The target was proteasome subunit beta from the DPANN group of archaea, and the sequence used may represent a single domain of it.

Target sequence: MEKNYKKGTTTVGVVCKDGVILAADKRASMGYLIANKEIEKIFKITDNIALTIAGVAADGQKLAEILRAEMELYEMNTDTKPNLTVASNLMSNIIFGRAKSFLPYIVQLILGGKDEGNSFGLFTQDPSGSNIKETKFHATGSGSPMAFGVLENNYKENISVDDGIKLVVCALASALKRDMATGEGVDVIIIDNKGFRRIGKDKIGELLKVKSINT

The site was a largely helical surface with adjoining loops, where exposed hydrophobic side chains lay among charged and polar ones. The binder was a 72-residue minibinder that met this surface mainly through its first two helices, the loop between them and its first strand.

Starting binder sequence: DDLKEIYKYALARFAARKLQRIQGPDFDLENVTSKMQEKYGKPLEIILDVDGEPIKVRIYIKNGKVVIEEVN

Predicted complex (target, then binder):
Amino acid sequence: MEKNYKKGTTTVGVVCKDGVILAADKRASMGYLIANKEIEKIFKITDNIALTIAGVAADGQKLAEILRAEMELYEMNTDTKPNLTVASNLMSNIIFGRAKSFLPYIVQLILGGKDEGNSFGLFTQDPSGSNIKETKFHATGSGSPMAFGVLENNYKENISVDDGIKLVVCALASALKRDMATGEGVDVIIIDNKGFRRIGKDKIGELLKVKSINT
Amino acid sequence: DDLKEIYKYALARFAARKLQRIQGPDFDLENVTSKMQEKYGKPLEIILDVDGEPIKVRIYIKNGKVVIEEVN
Repeated sequence: MEKNYKKGTTTVGVVCKDGVILAADKRASMGYLIANKEIEKIFKITDNIALTIAGVAADGQKLAEILRAEMELYEMNTDTKPNLTVASNLMSNIIFGRAKSFLPYIVQLILGGKDEGNSFGLFTQDPSGSNIKETKFHATGSGSPMAFGVLENNYKENISVDDGIKLVVCALASALKRDMATGEGVDVIIIDNKGFRRIGKDKIGELLKVKSINT
Repeated sequence: DDLKEIYKYALARFAARKLQRIQGPDFDLENVTSKMQEKYGKPLEIILDVDGEPIKVRIYIKNGKVVIEEVN
């Protein structure tokens, strides 16, 4: 009876020349006993900041809600809008407050967004409250070893957002060991100078049909 | 009843310590609350994490002290 709601989660983040991409599978689990066939695993925090959640979904949802509130409080206290680094520090402090307790947050997070100097980045966090800046890419969840294989072999410094989208879709396809020709079951978002955008299901399907990344 | 007032005071102390731990040592809940009341004429409304439960609260100044009420 081991944690069926945790299986099948793969999340990915990729730093691009002109933006950052977050992606995740939507699969909660398989079979009739699991009522929700798709679970949202990428949460918008602001127009310039989003996060992915792997682990206990309820913990991740609570953390997203808490972070949004702390970001508003930060802005009120400082009269400045928080960037990605500030958001990562606030979230790390929230998680650390429970890290050594009986009830830690059981999550792996990738925070992505816009940072100082119009840069784009990623931070990763775990139940200990660890906060690590990633310069290229990262993956979390049960499918992350397969996703890393694709990312390690195909990521190039200064990759464009357009090529980054193809890369994350390929990484998720590998992690799920599935043909994703319809674009069903994945969620992809971009944060660039135009802000936060989700990539539609039909566009994902087109990317899977037109071109694959050679490994 | 005085029990309600004791609860509001206790929650305000809890909130102040918790928020300062998250926001940093220069965070001052009383100053932020006063700023909201003076500039906008209304209490500060935020979400607190209490034992893993997000609780919406209203924070304001009463008799020179910060107090907190739960909202809904």

All structures and binding effects described here were computed, and none was measured. Each variant was made from, and compared with, the best design up to that point, termed the reference.

## Variant 1: I47E

The binder was modified through I47E, and its predicted affinity fell. In the binder's first strand, Ile47 had rested against target Glu65 and Ala69. Glutamate may have replaced that packing with repulsion from Glu65, although the variant could not be placed reliably on the target. The starting design remained the reference.

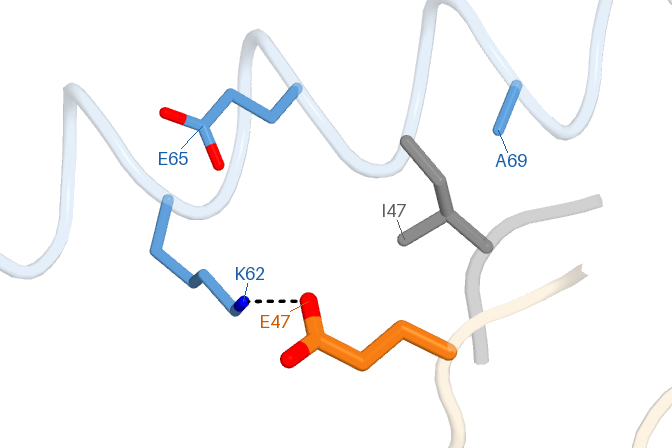
I47E near target Lys62, Glu65 and Ala69, with the old side chain in gray, the new one in orange and target residues in blue. The close-ups each come from a single predicted structure, whose polar contacts are dashed; the text follows the consensus of the predictions, so the two can differ.

## Variant 2: N31K

The binder was altered by N31K, which tightened its modelled grip. Asn31, in the binder's second helix, had made no consistent contact, whereas lysine hydrogen-bonded to the backbone of target Asn77, probably owing to its longer reach. Binder Asp28 also gained a backbone hydrogen bond with Asn77. This variant became the reference.

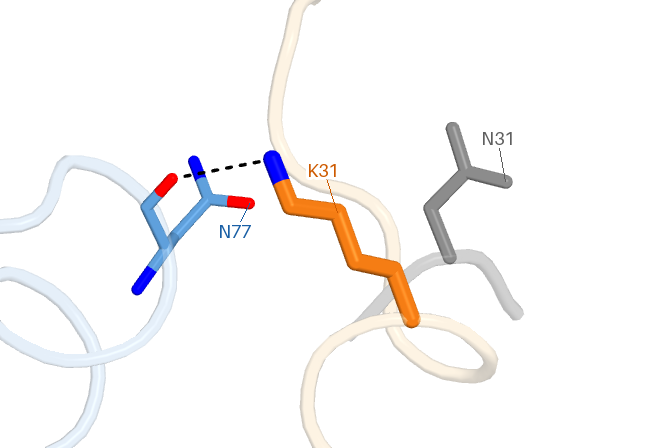
N31K beside target Asn77.

## Variant 3: Q23M and D26E

With Q23M and D26E in place, the binder was predicted to bind far more loosely. Gln23, in its first helix, had hydrogen-bonded to the backbone and side chain of target Glu70 while packing against Leu73 and Tyr74. Binder loop residue Asp26 had only grazed target Asn77. No dependable complex emerged. Losing the glutamine amide seemed the likelier cause, but the substitutions were not separated.

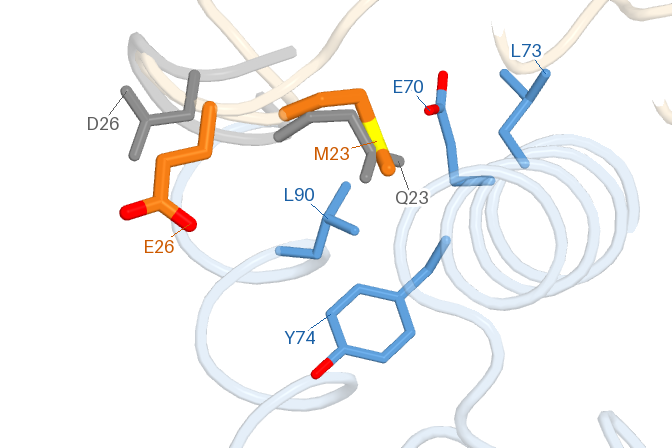
Q23M and D26E with target Glu70, Leu73, Tyr74 and Leu90.

## Variant 4: M36Y

The M36Y variant was computed to engage the target far more strongly than the reference did. At this position in the binder's second helix, both residues packed against target Met76. Elsewhere, binder Val32 gained packing with target Leu73 and binder Lys35 with Met76, while binder Tyr40 formed a hydrogen bond to target Glu72. Binder Ile46, Ile47 and Asp49 lost contacts with target Leu73, Glu65 and Tyr105, respectively. The broad, rigid ring may have seated the helix better at some expense to the strand. M36Y was carried forward.

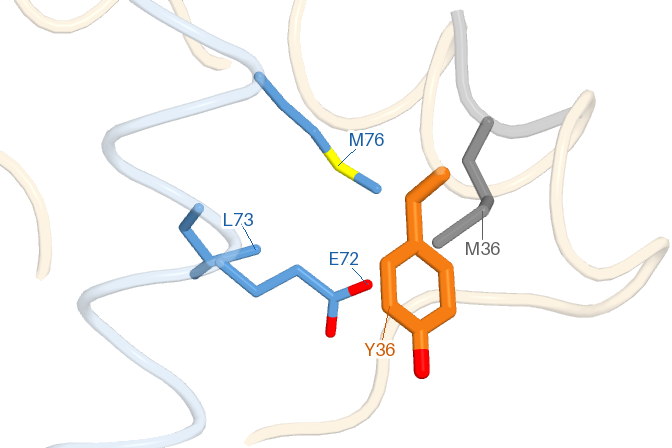
M36Y with target Glu72, Leu73 and Met76.

## Variant 5: R21P and K35I

Introducing R21P and K35I brought a large decline in predicted binding. Binder Arg21 had hydrogen-bonded to the backbone of target Asn93. Binder Lys35 had packed against target Met76, bonded to its backbone and formed a salt bridge with Asp79. The variant's position was unresolved. Proline may have distorted the first helix, and isoleucine could not supply lysine's polar bonds, so either might have been responsible.

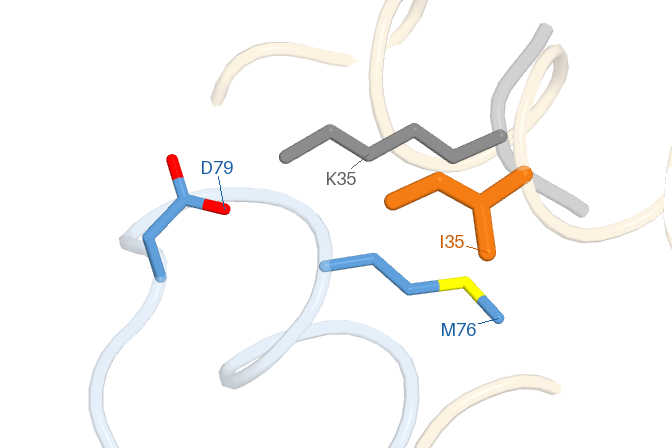
K35I near target Met76 and Asp79, with the variant laid onto the earlier design's pose.

## Variant 6: V32I

The binder with V32I was expected to bind less avidly than the reference. Val32, in its second helix, had fitted against target Leu73, Met76 and Asn77, and isoleucine lost the Leu73 contact. The binder's strand gained some packing, but its Asp28, Lys31 and Lys35 lost hydrogen bonds to target Asn77 or Met76. The added bulk may have displaced the helix.

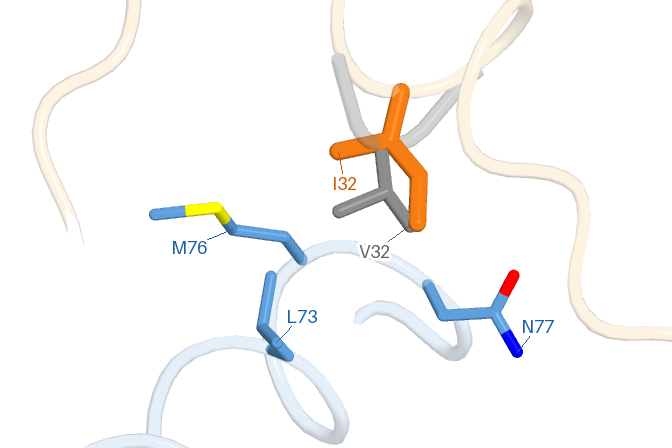
V32I with target Leu73, Met76 and Asn77.

## Variant 7: Q23F

The binder was modified through Q23F, and its predicted affinity fell sharply. No bound arrangement could be assigned with confidence. Phenylalanine offered a nonpolar surface for target Leu73 and Tyr74, but it was bulkier than binder Gln23 and could not reproduce the hydrogen bonds to target Glu70. This single substitution showed that position 23 was sensitive in its own right.

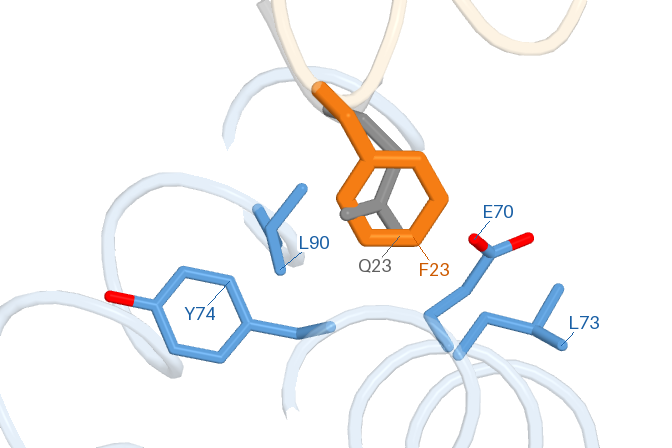
Q23F with target Glu70, Leu73, Tyr74 and Leu90.

## Variant 8: I46W and I47E

The binder was altered by I46W and I47E, and its modelled grip tightened. Neither strand isoleucine had held a persistent contact in the reference. Binder Trp46 now hydrogen-bonded to target Glu70, as its indole NH allows, and binder Glu47 formed a salt bridge with target Lys62. Both were carried forward, although neither could be credited alone. I47E had been unfavorable in the starting design, where Ile47 still had packing to lose, so its effect may have depended on context or been outweighed by tryptophan.

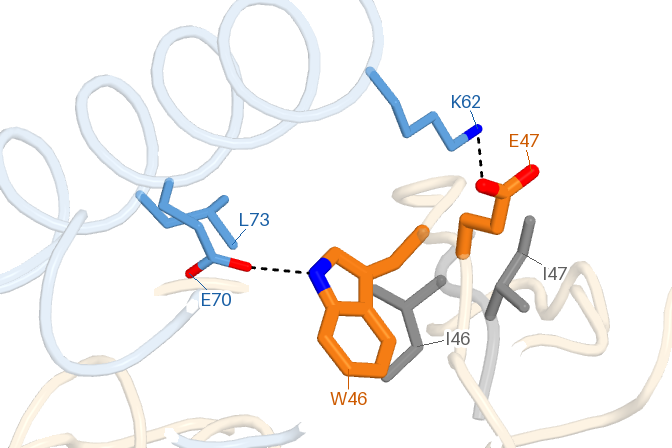
I46W and I47E with target Lys62, Glu70 and Leu73.

## Variant 9: Y40L

Once Y40L was introduced, the binder was predicted to bind more loosely. Tyr40, in its second helix, had both packed against and hydrogen-bonded to target Glu72. Leucine, shorter and without a hydroxyl, made no lasting contact. Binder Phe27 gained packing with target Leu73, but binder Val32 lost it, and binder Lys31 lost a salt bridge with target Asp79.

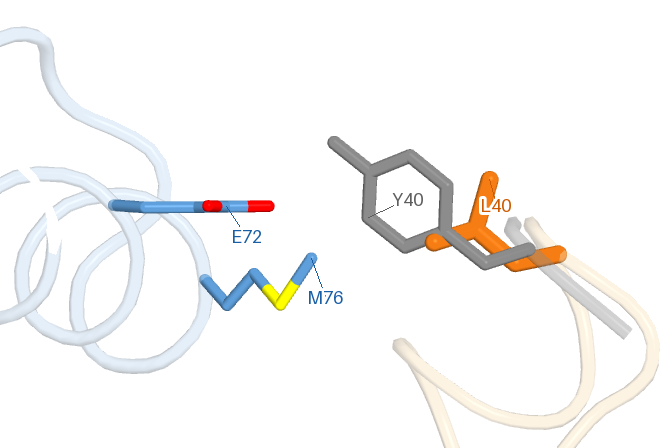
Y40L with target Glu72 and Met76.

## Variant 10: Q23Y

The Q23Y variant was computed to engage the target far less strongly than the reference did. Binder Gln23 had retained its hydrogen bonds to target Glu70 and its packing with Tyr74, whereas the variant yielded no trustworthy complex. A hydroxyl on a large ring apparently could not stand in for the compact amide.

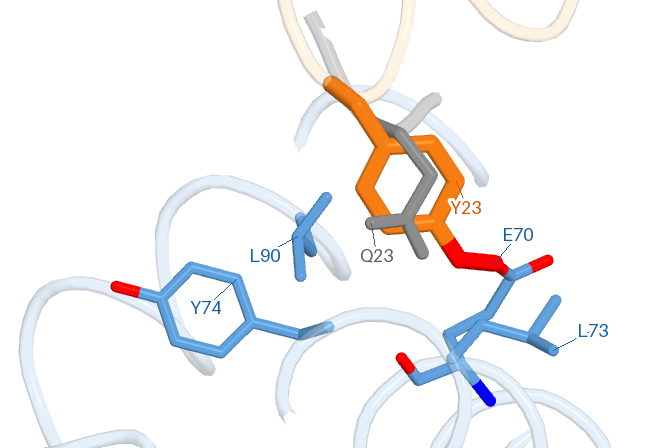
Q23Y with target Glu70, Leu73, Tyr74 and Leu90.

## Variant 11: L19V

Introducing L19V produced a decline in predicted binding. Leu19, in the binder's first helix, had only brushed target Glu70 and Leu73. Valine made no regular contact, while binder Phe27 gained packing with Leu73. These contacts explained little, though valine's lower helix propensity may have contributed.

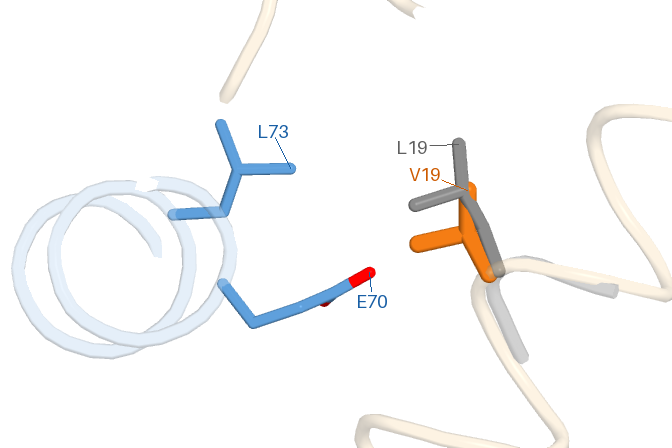
L19V with target Glu70 and Leu73.

## Variant 12: Q23R and W46R

The binder with Q23R and W46R was expected to bind far less avidly than the reference. Binder Gln23 and Trp46 had both hydrogen-bonded to target Glu70, and the variant had no well-defined placement. Charge complementary to Glu70 was evidently insufficient, perhaps because the long arginines fitted poorly. Their individual effects remained unknown.

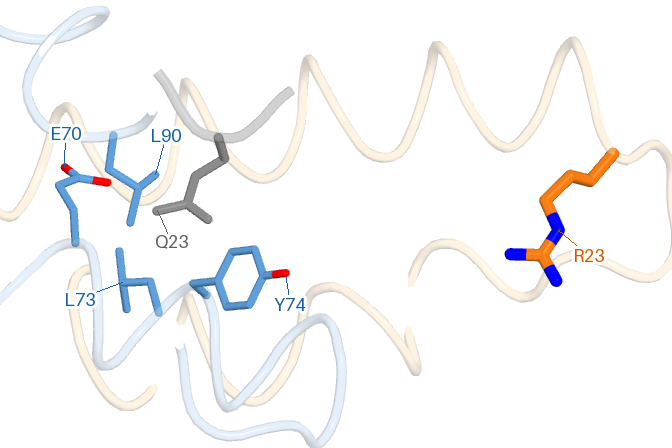
Q23R near target Glu70, Leu73, Tyr74 and Leu90, with the variant laid onto the earlier design's pose.

## Variant 13: W46A

The binder was modified through W46A, and its predicted affinity dropped. Trimming this strand residue to a methyl group removed its hydrogen bond to target Glu70 and left no stable contact. This supported a contribution from binder Trp46, without distinguishing its hydrogen bond from its bulk or strand preference.

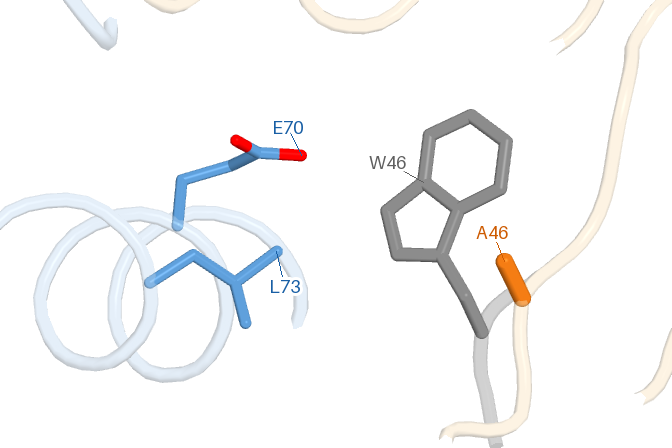
W46A with target Glu70 and Leu73.

## Variant 14: W46N and D49E

The binder was altered by W46N and D49E, and its modelled grip stayed about the same. Binder Asn46 only skimmed target Glu70. Further along the strand, Glu49 preserved the salt bridge that Asp49 had made with target Arg98, though not the packing. Tryptophan was thus replaceable in this pairing, perhaps because a polar residue sufficed or because Glu49 compensated. The reference was retained.

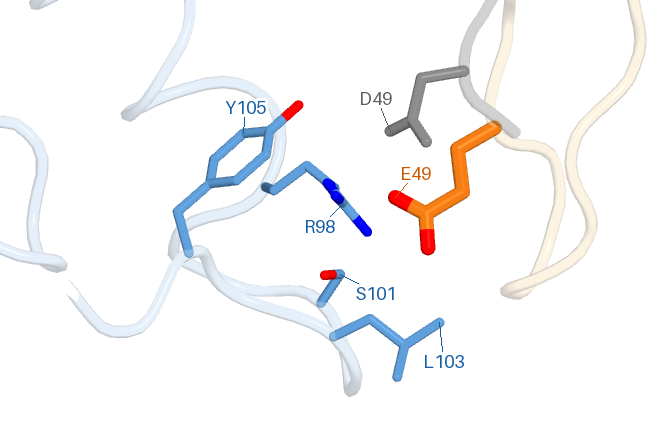
D49E with target Arg98, Ser101, Leu103 and Tyr105.

## Variant 15: G52E

With G52E in place, the binder was predicted to bind more loosely. Gly52, in a binder loop, had made marginal contact with target Arg98 and Leu103, and glutamate packed against Leu103. That added contact did not explain the decline. The loop may have needed glycine's flexibility, or the charge may have suited a nonpolar neighbor poorly.

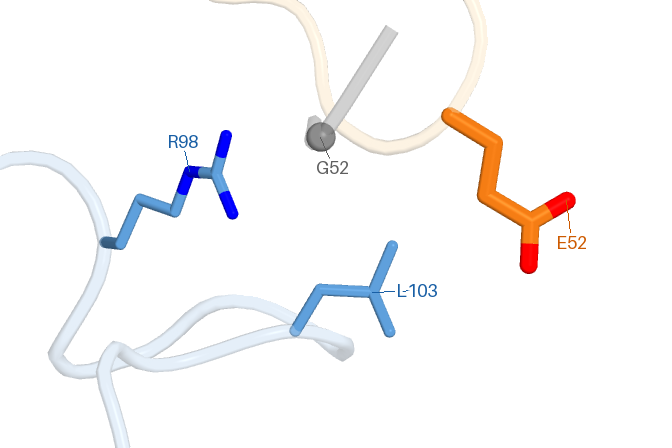
G52E with target Arg98 and Leu103.

## Variant 16: K35L

The K35L variant was computed to engage the target far less strongly than the reference did. Its bound geometry was uncertain. Leucine could mimic the hydrocarbon stem that binder Lys35 laid against target Met76, but not the charged tip that bonded to the Met76 backbone and to Asp79. Those polar interactions therefore appeared central to this position.

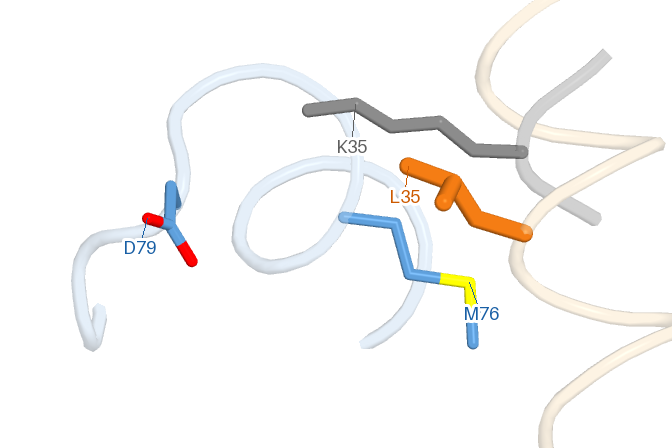
K35L with target Met76 and Asp79.

## Variant 17: V32I

The binder with V32I, now alongside Trp46 and Glu47, was expected to bind less avidly than the reference. This time isoleucine kept valine's contacts with target Leu73, Met76 and Asn77, and binder Ile22 gained packing with target Asn93. The contacts did not account for the result, but a decline in both backgrounds suggested a space better sized for valine.

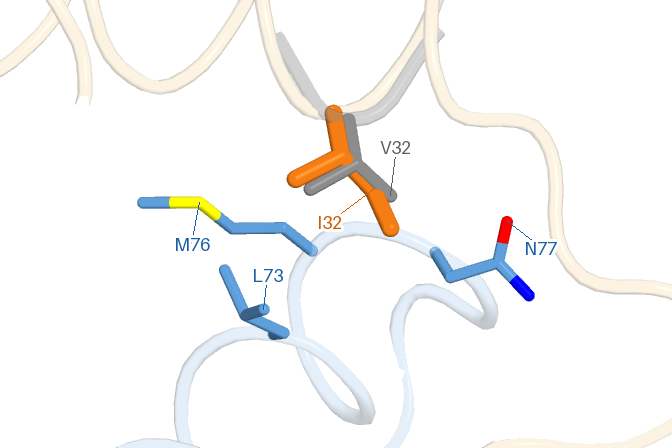
V32I with target Leu73, Met76 and Asn77.

## Variant 18: Y40D

Introducing Y40D led to a large decline in predicted binding. The ring and hydroxyl with which binder Tyr40 had engaged target Glu72 were removed, and no reliable complex was obtained. Repulsion between aspartate and Glu72 could explain why this substitution cost more than leucine had.

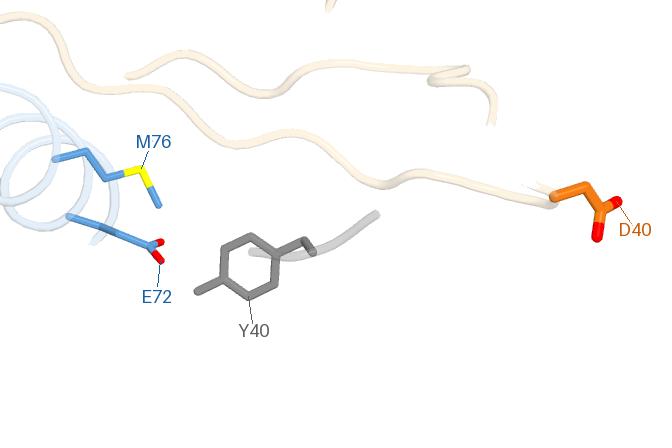
Y40D near target Glu72 and Met76, with the variant laid onto the earlier design's pose.

## Final design

The best design was variant 8, which carried N31K, M36Y, I46W and I47E. It was predicted to bind far better than the starting design, and its interface was modelled with confidence.

Final binder sequence: DDLKEIYKYALARFAARKLQRIQGPDFDLEKVTSKYQEKYGKPLEWELDVDGEPIKVRIYIKNGKVVIEEVN

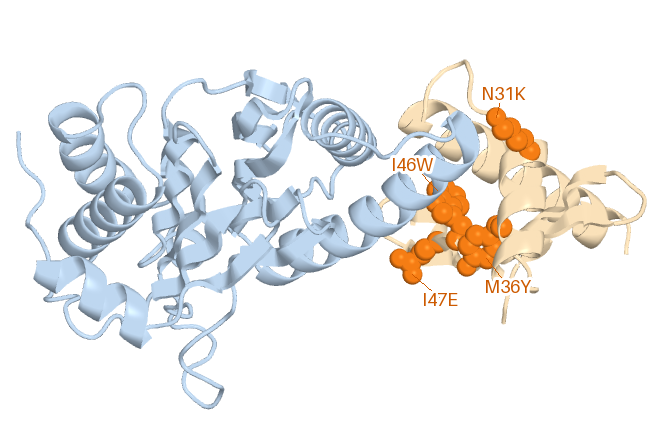
The final complex, with the target in pale blue, the binder in pale orange and side chains differing from the start as orange spheres.

## What the predictions favored

The predictions favored a binder that covered target Leu73 and Met76 and surrounded them with well-placed polar bonds. On the binder, the covering came from a compact valine at 32, a tyrosine at 36 and Leu44. Binder Ile22 packed separately against target Glu70 and Ile94, though neither it nor Leu44 was varied.

The most sensitive polar positions on the binder called for glutamine at 23 facing target Glu70, lysine at 35 facing Met76 and Asp79, and tyrosine at 40 facing Glu72. Lysine at 31 was also preferred, near target Asn77 and Asp79. Along the binder's strand, the favored combination placed a hydrogen-bond donor at 46 near target Glu70, and acidic residues at 47 and 49 opposite target Lys62 and Arg98, although glutamate at 47 was favorable only when introduced with Trp46.

The predictions argued most strongly against aromatic residues at binder position 23, a nonpolar residue at 35 and negative charge at 40. They also disfavored extra bulk at 32, valine at 19, leucine at 40, alanine at 46 and glutamate in place of the loop glycine at 52.